User: The target is the DNA ligase D 3'-phosphoesterase domain-containing protein.

Target sequence: MARARFVVHEHAARRAGLHYDLRIEMDGVLKDWAFRKPPPIEPGVKRYGVQQEDHDLSWLDFEGEIKEGYGAGTMKIWDKGEYELLEMDKEKMVLRLYGSKLRGRYILLRFKDGWLFFKTGV

Starting minibinder: RRRFLYYDPEAARRFRRMAEFFEERARRSRDADEIARLFRRVSDYYLRNPGHFNESIFNLYKDVQFAAIDYFQGNDLDRLLREYLAR

Backbone model:
Amino acid sequence: MARARFVVHEHAARRAGLHYDLRIEMDGVLKDWAFRKPPPIEPGVKRYGVQQEDHDLSWLDFEGEIKEGYGAGTMKIWDKGEYELLEMDKEKMVLRLYGSKLRGRYILLRFKDGWLFFKTGV
Amino acid sequence: RRRFLYYDPEAARRFRRMAEFFEERARRSRDADEIARLFRRVSDYYLRNPGHFNESIFNLYKDVQFAAIDYFQGNDLDRLLREYLAR
């Protein structure tokens, strides 16, 4: 059973404004999605986001100021932990998250060249 | 790294599809019209310049991605998802 790491950054970017970066360790990099609102803690809420460029693993524990580039602004950790990849294909990833806020079964689902992110359950 | 360098040979096709989605909605939404034009501009650049990084175009691409997030988050996602899955 292989667990990998994830982090969610709260990113107060000067250009794009406030958003949340979901970053999961996969294939030696961080796969990255941006959302306008915090990832859902409860079922029944879906976030639409877009996949961003892969990031270096050093971002897993980063907090502070980004001085230059599109993402200039401040970044702090909103949640972090480990995850298990339960299922994956081109359209869907099923994750079990072991964070402080995000816990349980989550889906990233391809939608309109972006992704929906939500916790499963009823 | 001071500047992110990115090349995705599929990117122009993705941007084209997004432009088409928003173009269909442009008559009914000023936001959709603006998003469509921006995706078209980014797509056209990458088609003419495969593998070439341009910081201004990259920043525009990022701006339009966030605009698309705002558009979808501001609409009934459950309805849009049902329409998508029914096709």

All structures and outcomes here are predictions and may not reflect real binding.

Does Phe58 to Thr improve or spoil binding? This binder residue, in helix 3, rests on the target's Glu53.

Reply: It is predicted to do neither. Thr58 has no steady contact, suggesting the ring contributes little. The starting design remains the baseline, the best so far.

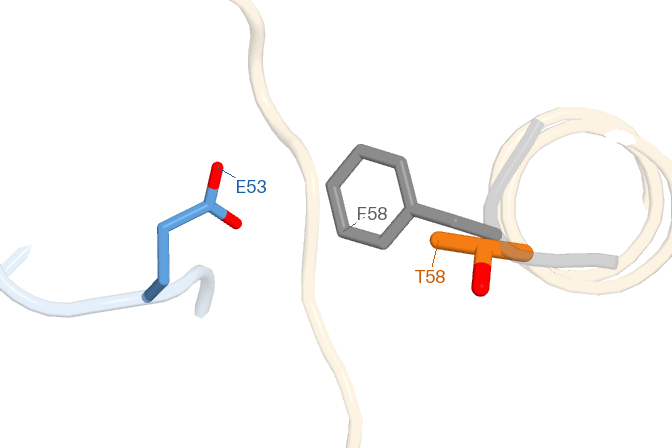
Phe58 to Thr by the target's Glu53, with the old side chain gray, the new orange and target residues blue. The close-ups each come from a single predicted structure, whose polar contacts are dashed; a bond that most other predictions lack is treated as absent in the text.

User: Say what Phe66 to Gln does. This helix 3 ring lies against the target's Ala16, His19, Ala34 and Tyr70.

Reply: It greatly loosens the predicted interaction. No reliable pose emerges, probably because a polar amide cannot replace hydrophobic packing here.

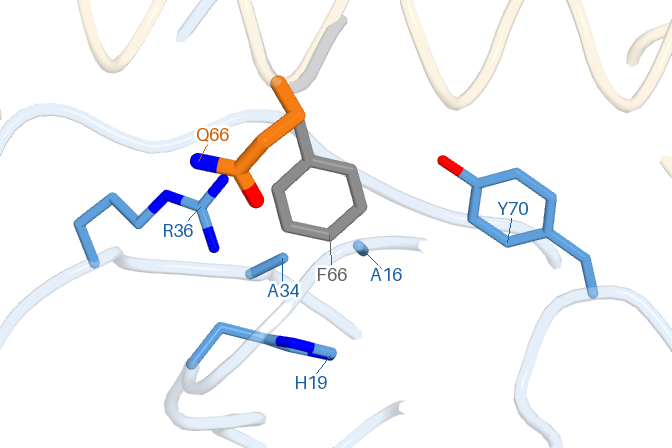
Phe66 to Gln, overlaid on the baseline pose, with the target's Ala16, His19, Ala34 and Tyr70.

User: Do Gln65 to Arg, Gln73 to Trp, Leu80 to Val and Tyr84 to Ile together reduce the hold? On the target, Gln65 touches Val50 and Gln52, Gln73 hydrogen-bonds to Tyr48's backbone, Leu80 grazes Phe111, and Tyr84 leans on it.

Reply: Yes, the modelled hold falls sharply. Arg65 bonds to the backbone of the target's Gln51, Val80 loses contact, and Ile84 keeps it. Trp73 forfeits its backbone bond, a plausible cost, though no substitution is isolated.

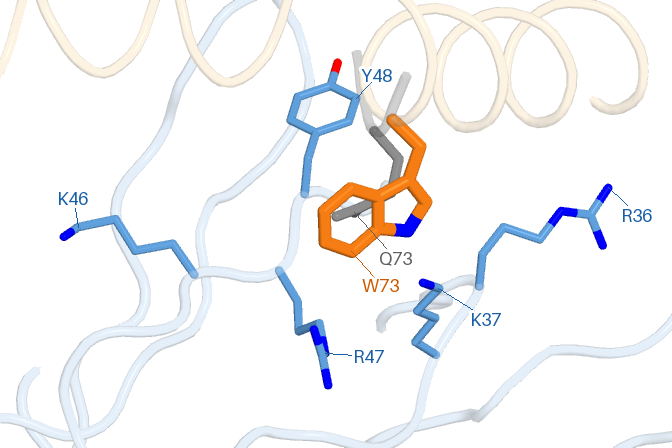
Gln73 to Trp near the target's Arg36, Lys37, Arg47 and Tyr48.

User: Does Phe39 to Tyr weaken the interaction? Phe39, in helix 2, has no stable target contact.

Reply: No, the predicted interaction tightens, and this candidate becomes the baseline. Tyr39 touches and hydrogen-bonds to the target's Asp113, as its added hydroxyl likely suits the carboxylate. The binder's Tyr61 also bonds there.

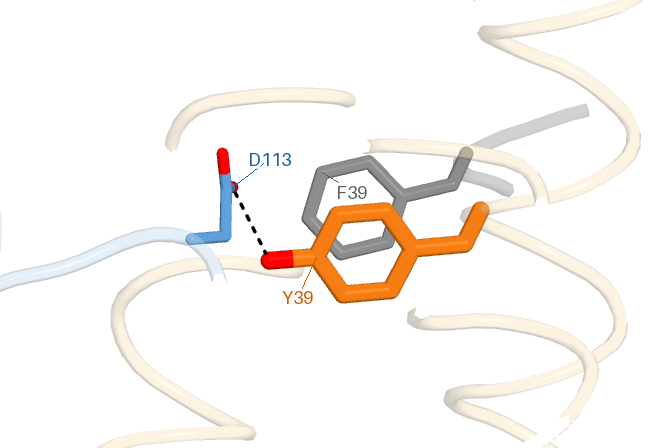
Phe39 to Tyr beside the target's Asp113.

User: Summarise the consequence of combining Glu20 to Arg, Pro50 to Arg, Arg79 to Ala and Tyr84 to Glu. Only Tyr84, in helix 4, steadily contacts the target, at Glu91 and Phe111.

Reply: Predicted binding is enhanced, and all four enter the baseline. Glu84 stays against the target's Phe111 and forms a salt bridge with Lys112, while the others remain out of contact. That charge pairing may help, but the credit cannot be separated.

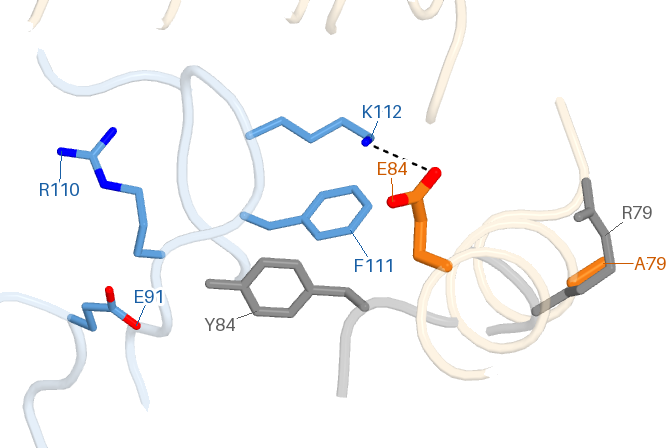
Tyr84 to Glu and Arg79 to Ala, with the target's Glu91, Phe111 and Lys112.

User: Does Ile69 to Tyr help or harm binding? Ile69, in helix 3, nestles against the target's Arg36, Tyr48, Gly49 and Val50.

Reply: It harms predicted binding badly. Tyr69 adds contact with the target's Ala34 and a bond to Val50's backbone, but the binder's Phe66 loses Ala34. The larger ring may crowd its neighbour.

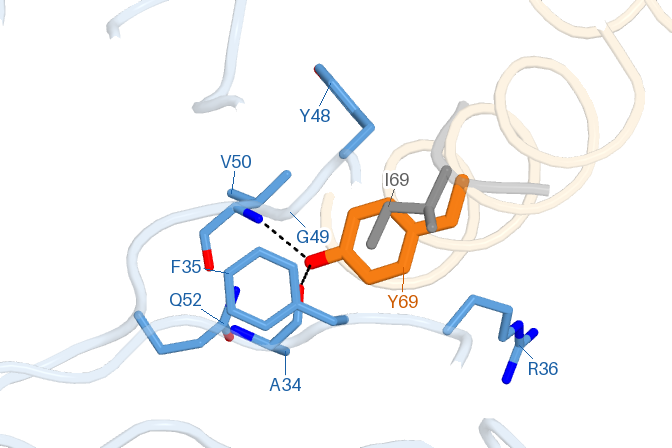
Ile69 to Tyr among the target's Ala34, Arg36, Tyr48, Gly49 and Val50.

User: Say what Phe21 to Arg does. Phe21, in helix 1, touches the target's Lys112.

Reply: It tightens the modelled interaction and joins the baseline. Arg21 makes no steady contact, but helix 2 engages: the binder's Asp33 and Ala36 meet the target's Lys112, and Arg40 meets its Asp113. Removing the ring may permit this rearrangement.

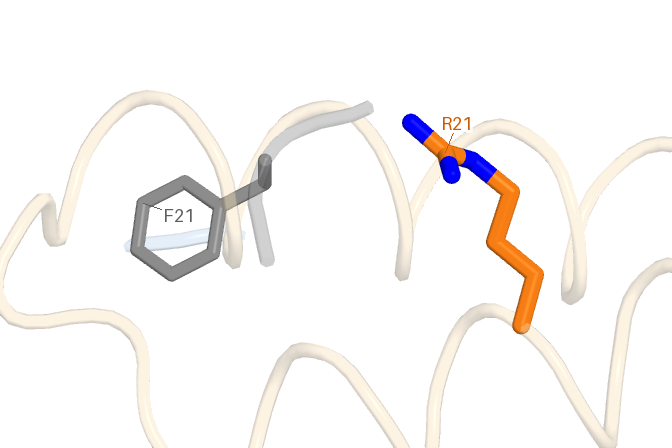
Phe21 to Arg, with the old binder overlaid on the new pose.

User: Does Arg40 to Asn, at that contact with the target's Asp113, reduce the hold?

Reply: No, the predicted hold is about the same, so the baseline stands. Asn40 keeps the contact and adds a hydrogen bond, suggesting positive charge is unnecessary here.

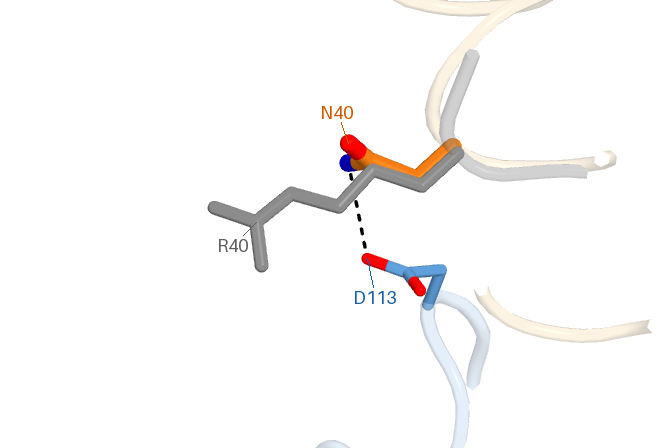
Arg40 to Asn beside the target's Asp113.

User: Does Phe72 to Pro weaken the interaction? Phe72, in helix 3, sits against the target's Tyr48 and Lys112.

Reply: Yes, the model has it weakening severely. Pro72 reaches only Tyr48, and helix 2 loses contacts. Proline offers less surface and, lacking a backbone NH, probably disturbs helix 3.

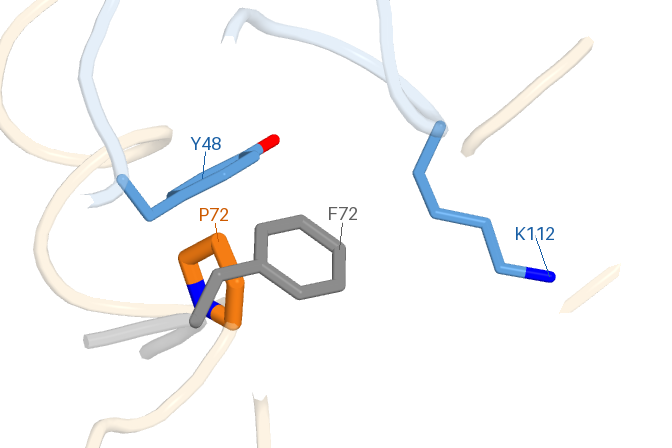
Phe72 to Pro with the target's Tyr48 and Lys112.

User: Summarise the consequence of Phe66 to Arg, where the ring meets the target's Ala16, His19, Ala34 and Tyr70.

Reply: Predicted binding is greatly reduced. Arg66 retains only Ala16 and hydrogen-bonds to the target's Gln52. Like glutamine, it seems too polar for this site.

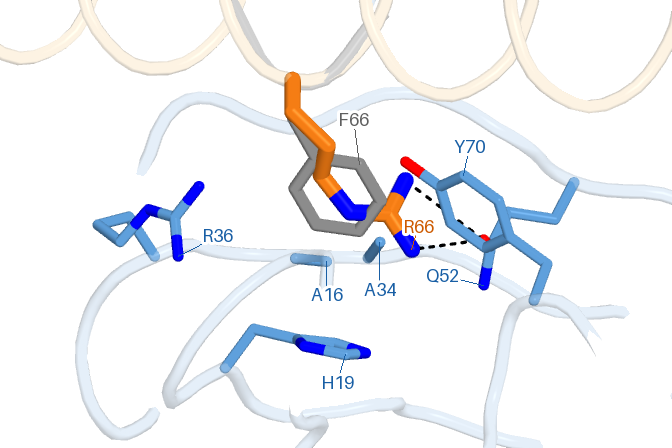
Phe66 to Arg with the target's Ala16, His19, Ala34, Gln52 and Tyr70.

User: Does Phe66 to Leu, among those same target residues, improve or spoil binding?

Reply: Neither, according to the prediction, and the baseline keeps Phe66. Leu66 touches just the target's Ala16 and Tyr70, so hydrophobic character appears to matter more than aromaticity.

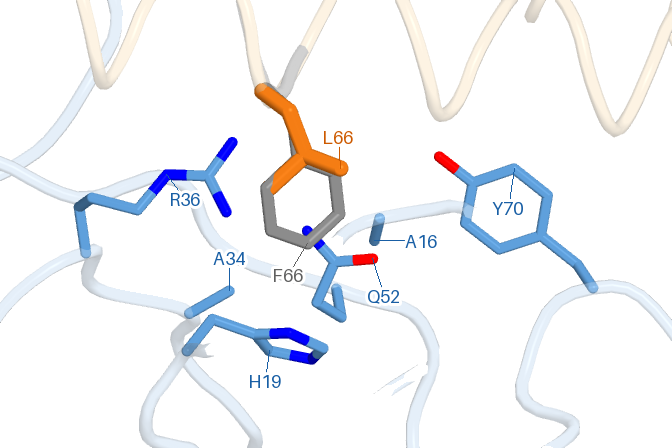
Phe66 to Leu with the target's Ala16, His19, Ala34 and Tyr70.

User: Say what Leu81 to Phe does. Leu81, in helix 4, fits against the target's Lys46, Leu109, Phe111 and Leu116.

Reply: It loosens the predicted interaction considerably. Phe81 touches the same residues, but helix 2 loses contacts with the target's Lys112 and Asp113. The bulkier ring may alter how the binder sits.

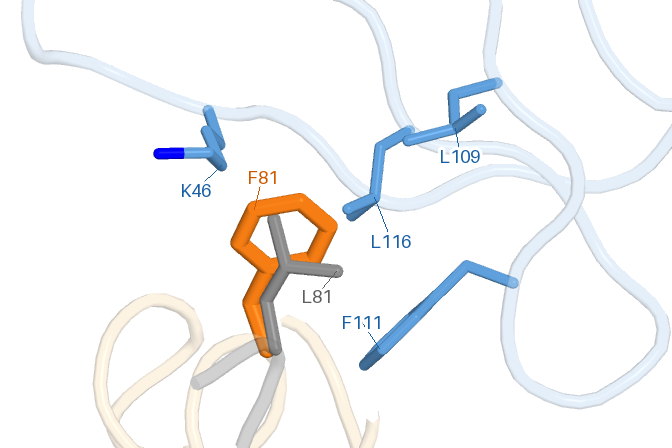
Leu81 to Phe among the target's Lys46, Leu109, Phe111 and Leu116.

User: Does Ala68 to Ser reduce the hold? Ala68, in helix 3, only brushes the target's Tyr48.

Reply: Yes, the expected hold drops steeply. Ser68 skims the target's Tyr48 and Val50, and helix 2 again loses contacts. Its own contacts hardly explain this, though serine's lower helix preference may contribute.

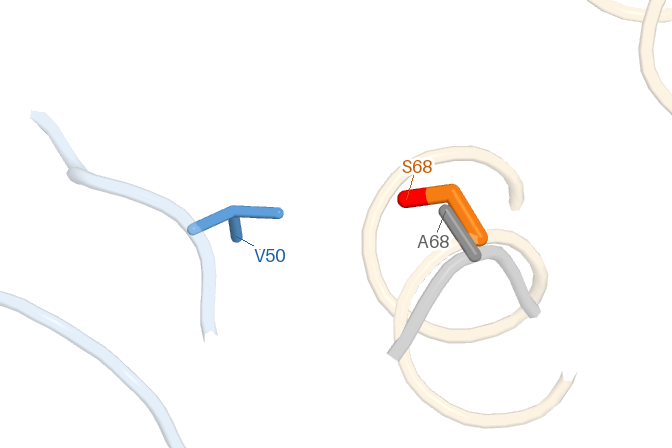
Ala68 to Ser near the target's Val50.

User: Does Asp78 to His weaken the interaction? Asp78, in helix 4, forms a salt bridge with the target's Lys46.

Reply: Yes, it is predicted to weaken. His78 hydrogen-bonds to the backbone of the target's Gly44, apparently too little to replace the charge pair.

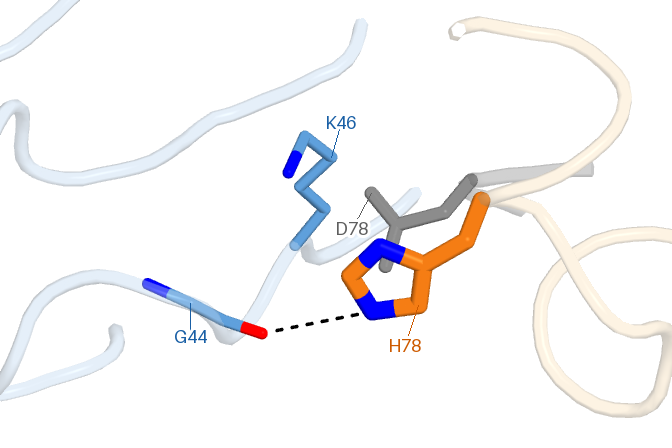
Asp78 to His with the target's Gly44 and Lys46.

User: Summarise the joint consequence of Tyr39 to Phe, Arg40 to Met, Leu80 to Tyr and Leu81 to Phe. On the target, Tyr39 touches Val50 and Asp113, Arg40 touches Asp113, Leu80 touches Phe111, and Leu81 touches Lys46, Leu109, Phe111 and Leu116.

Reply: Modelled binding is reduced. The first three keep their partners, while Phe81 loses Lys46 and Leu109. Phe81 is a suspect, having fared even worse alone, but the other substitutions' effects are unresolved.

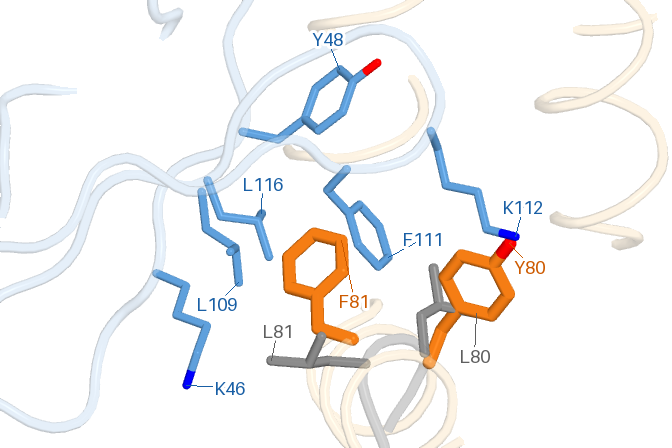
Leu81 to Phe and Leu80 to Tyr, with the target's Lys46, Leu109, Phe111 and Leu116.

User: Does Gln73 to Leu help or harm binding? Gln73, in helix 3, touches the target's Lys37 and Arg47 and bonds to Tyr48's backbone.

Reply: It does substantial harm to predicted binding. The pose shifts, and Leu73 touches only the target's Arg36. The Trp73 candidate also lacked the backbone bond, suggesting that it helps position the binder.

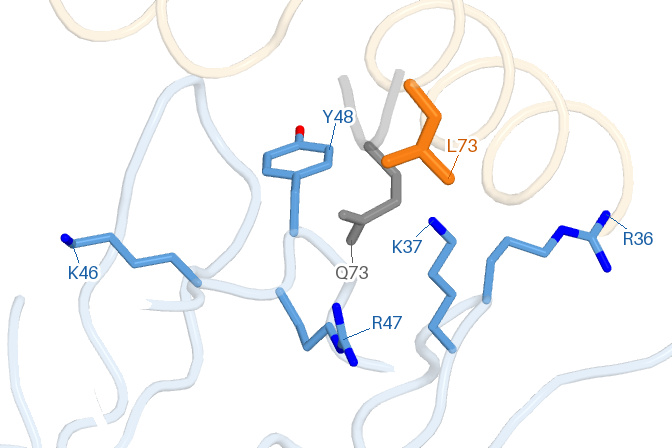
Gln73 to Leu near the target's Arg36, Lys37, Arg47 and Tyr48.

User: Which design is best overall, and what does this target want?

Reply: The best carries Glu20 to Arg, Phe21 to Arg, Phe39 to Tyr, Pro50 to Arg, Arg79 to Ala and Tyr84 to Glu. It is predicted to bind far better than the start, with a confidently modelled interface.

Final sequence: RRRFLYYDPEAARRFRRMARRFEERARRSRDADEIARLYRRVSDYYLRNRGHFNESIFNLYKDVQFAAIDYFQGNDLDALLREELAR

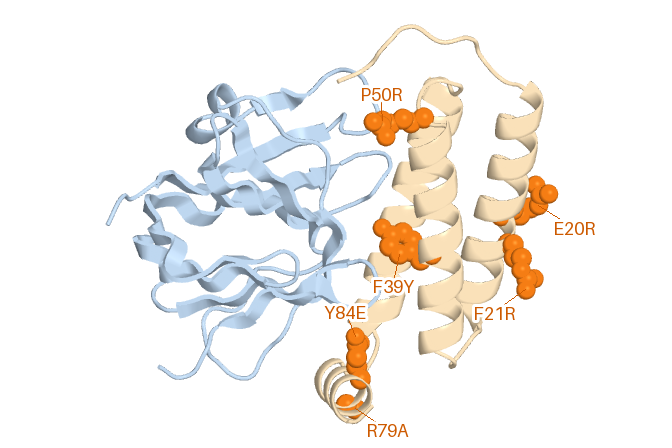
The final complex, target pale blue and binder pale orange, with side chains that differ from the start as orange spheres.

The predictions favor a hydrophobic face on binder helices 3 and 4: Phe or Leu at 66 against the target's Ala16 and Tyr70, Ile69 and Phe72 around its Tyr48, and Leu81 against its Leu109, Phe111 and Leu116. They also favor keeping the binder's small Ala68, and Gln73 for bonding to the target's backbone.

Acidic binder residues complement the target's positive charges: Asp78 pairs with Lys46, Asp33 and Glu84 with Lys112, and the untested Asp63 and Asp70 with Arg15 and Arg36. On the binder, Tyr is preferred over Phe at 39, near the target's Asp113, and Arg over Phe at 21, while 40 and 58 tolerate the substitutions tried alone.

The predictions argue against polar side chains at binder position 66, aromatic rings at 69 or 81, serine at 68, proline at 72, and losing the hydrogen bond at 73 or the negative charge at 78.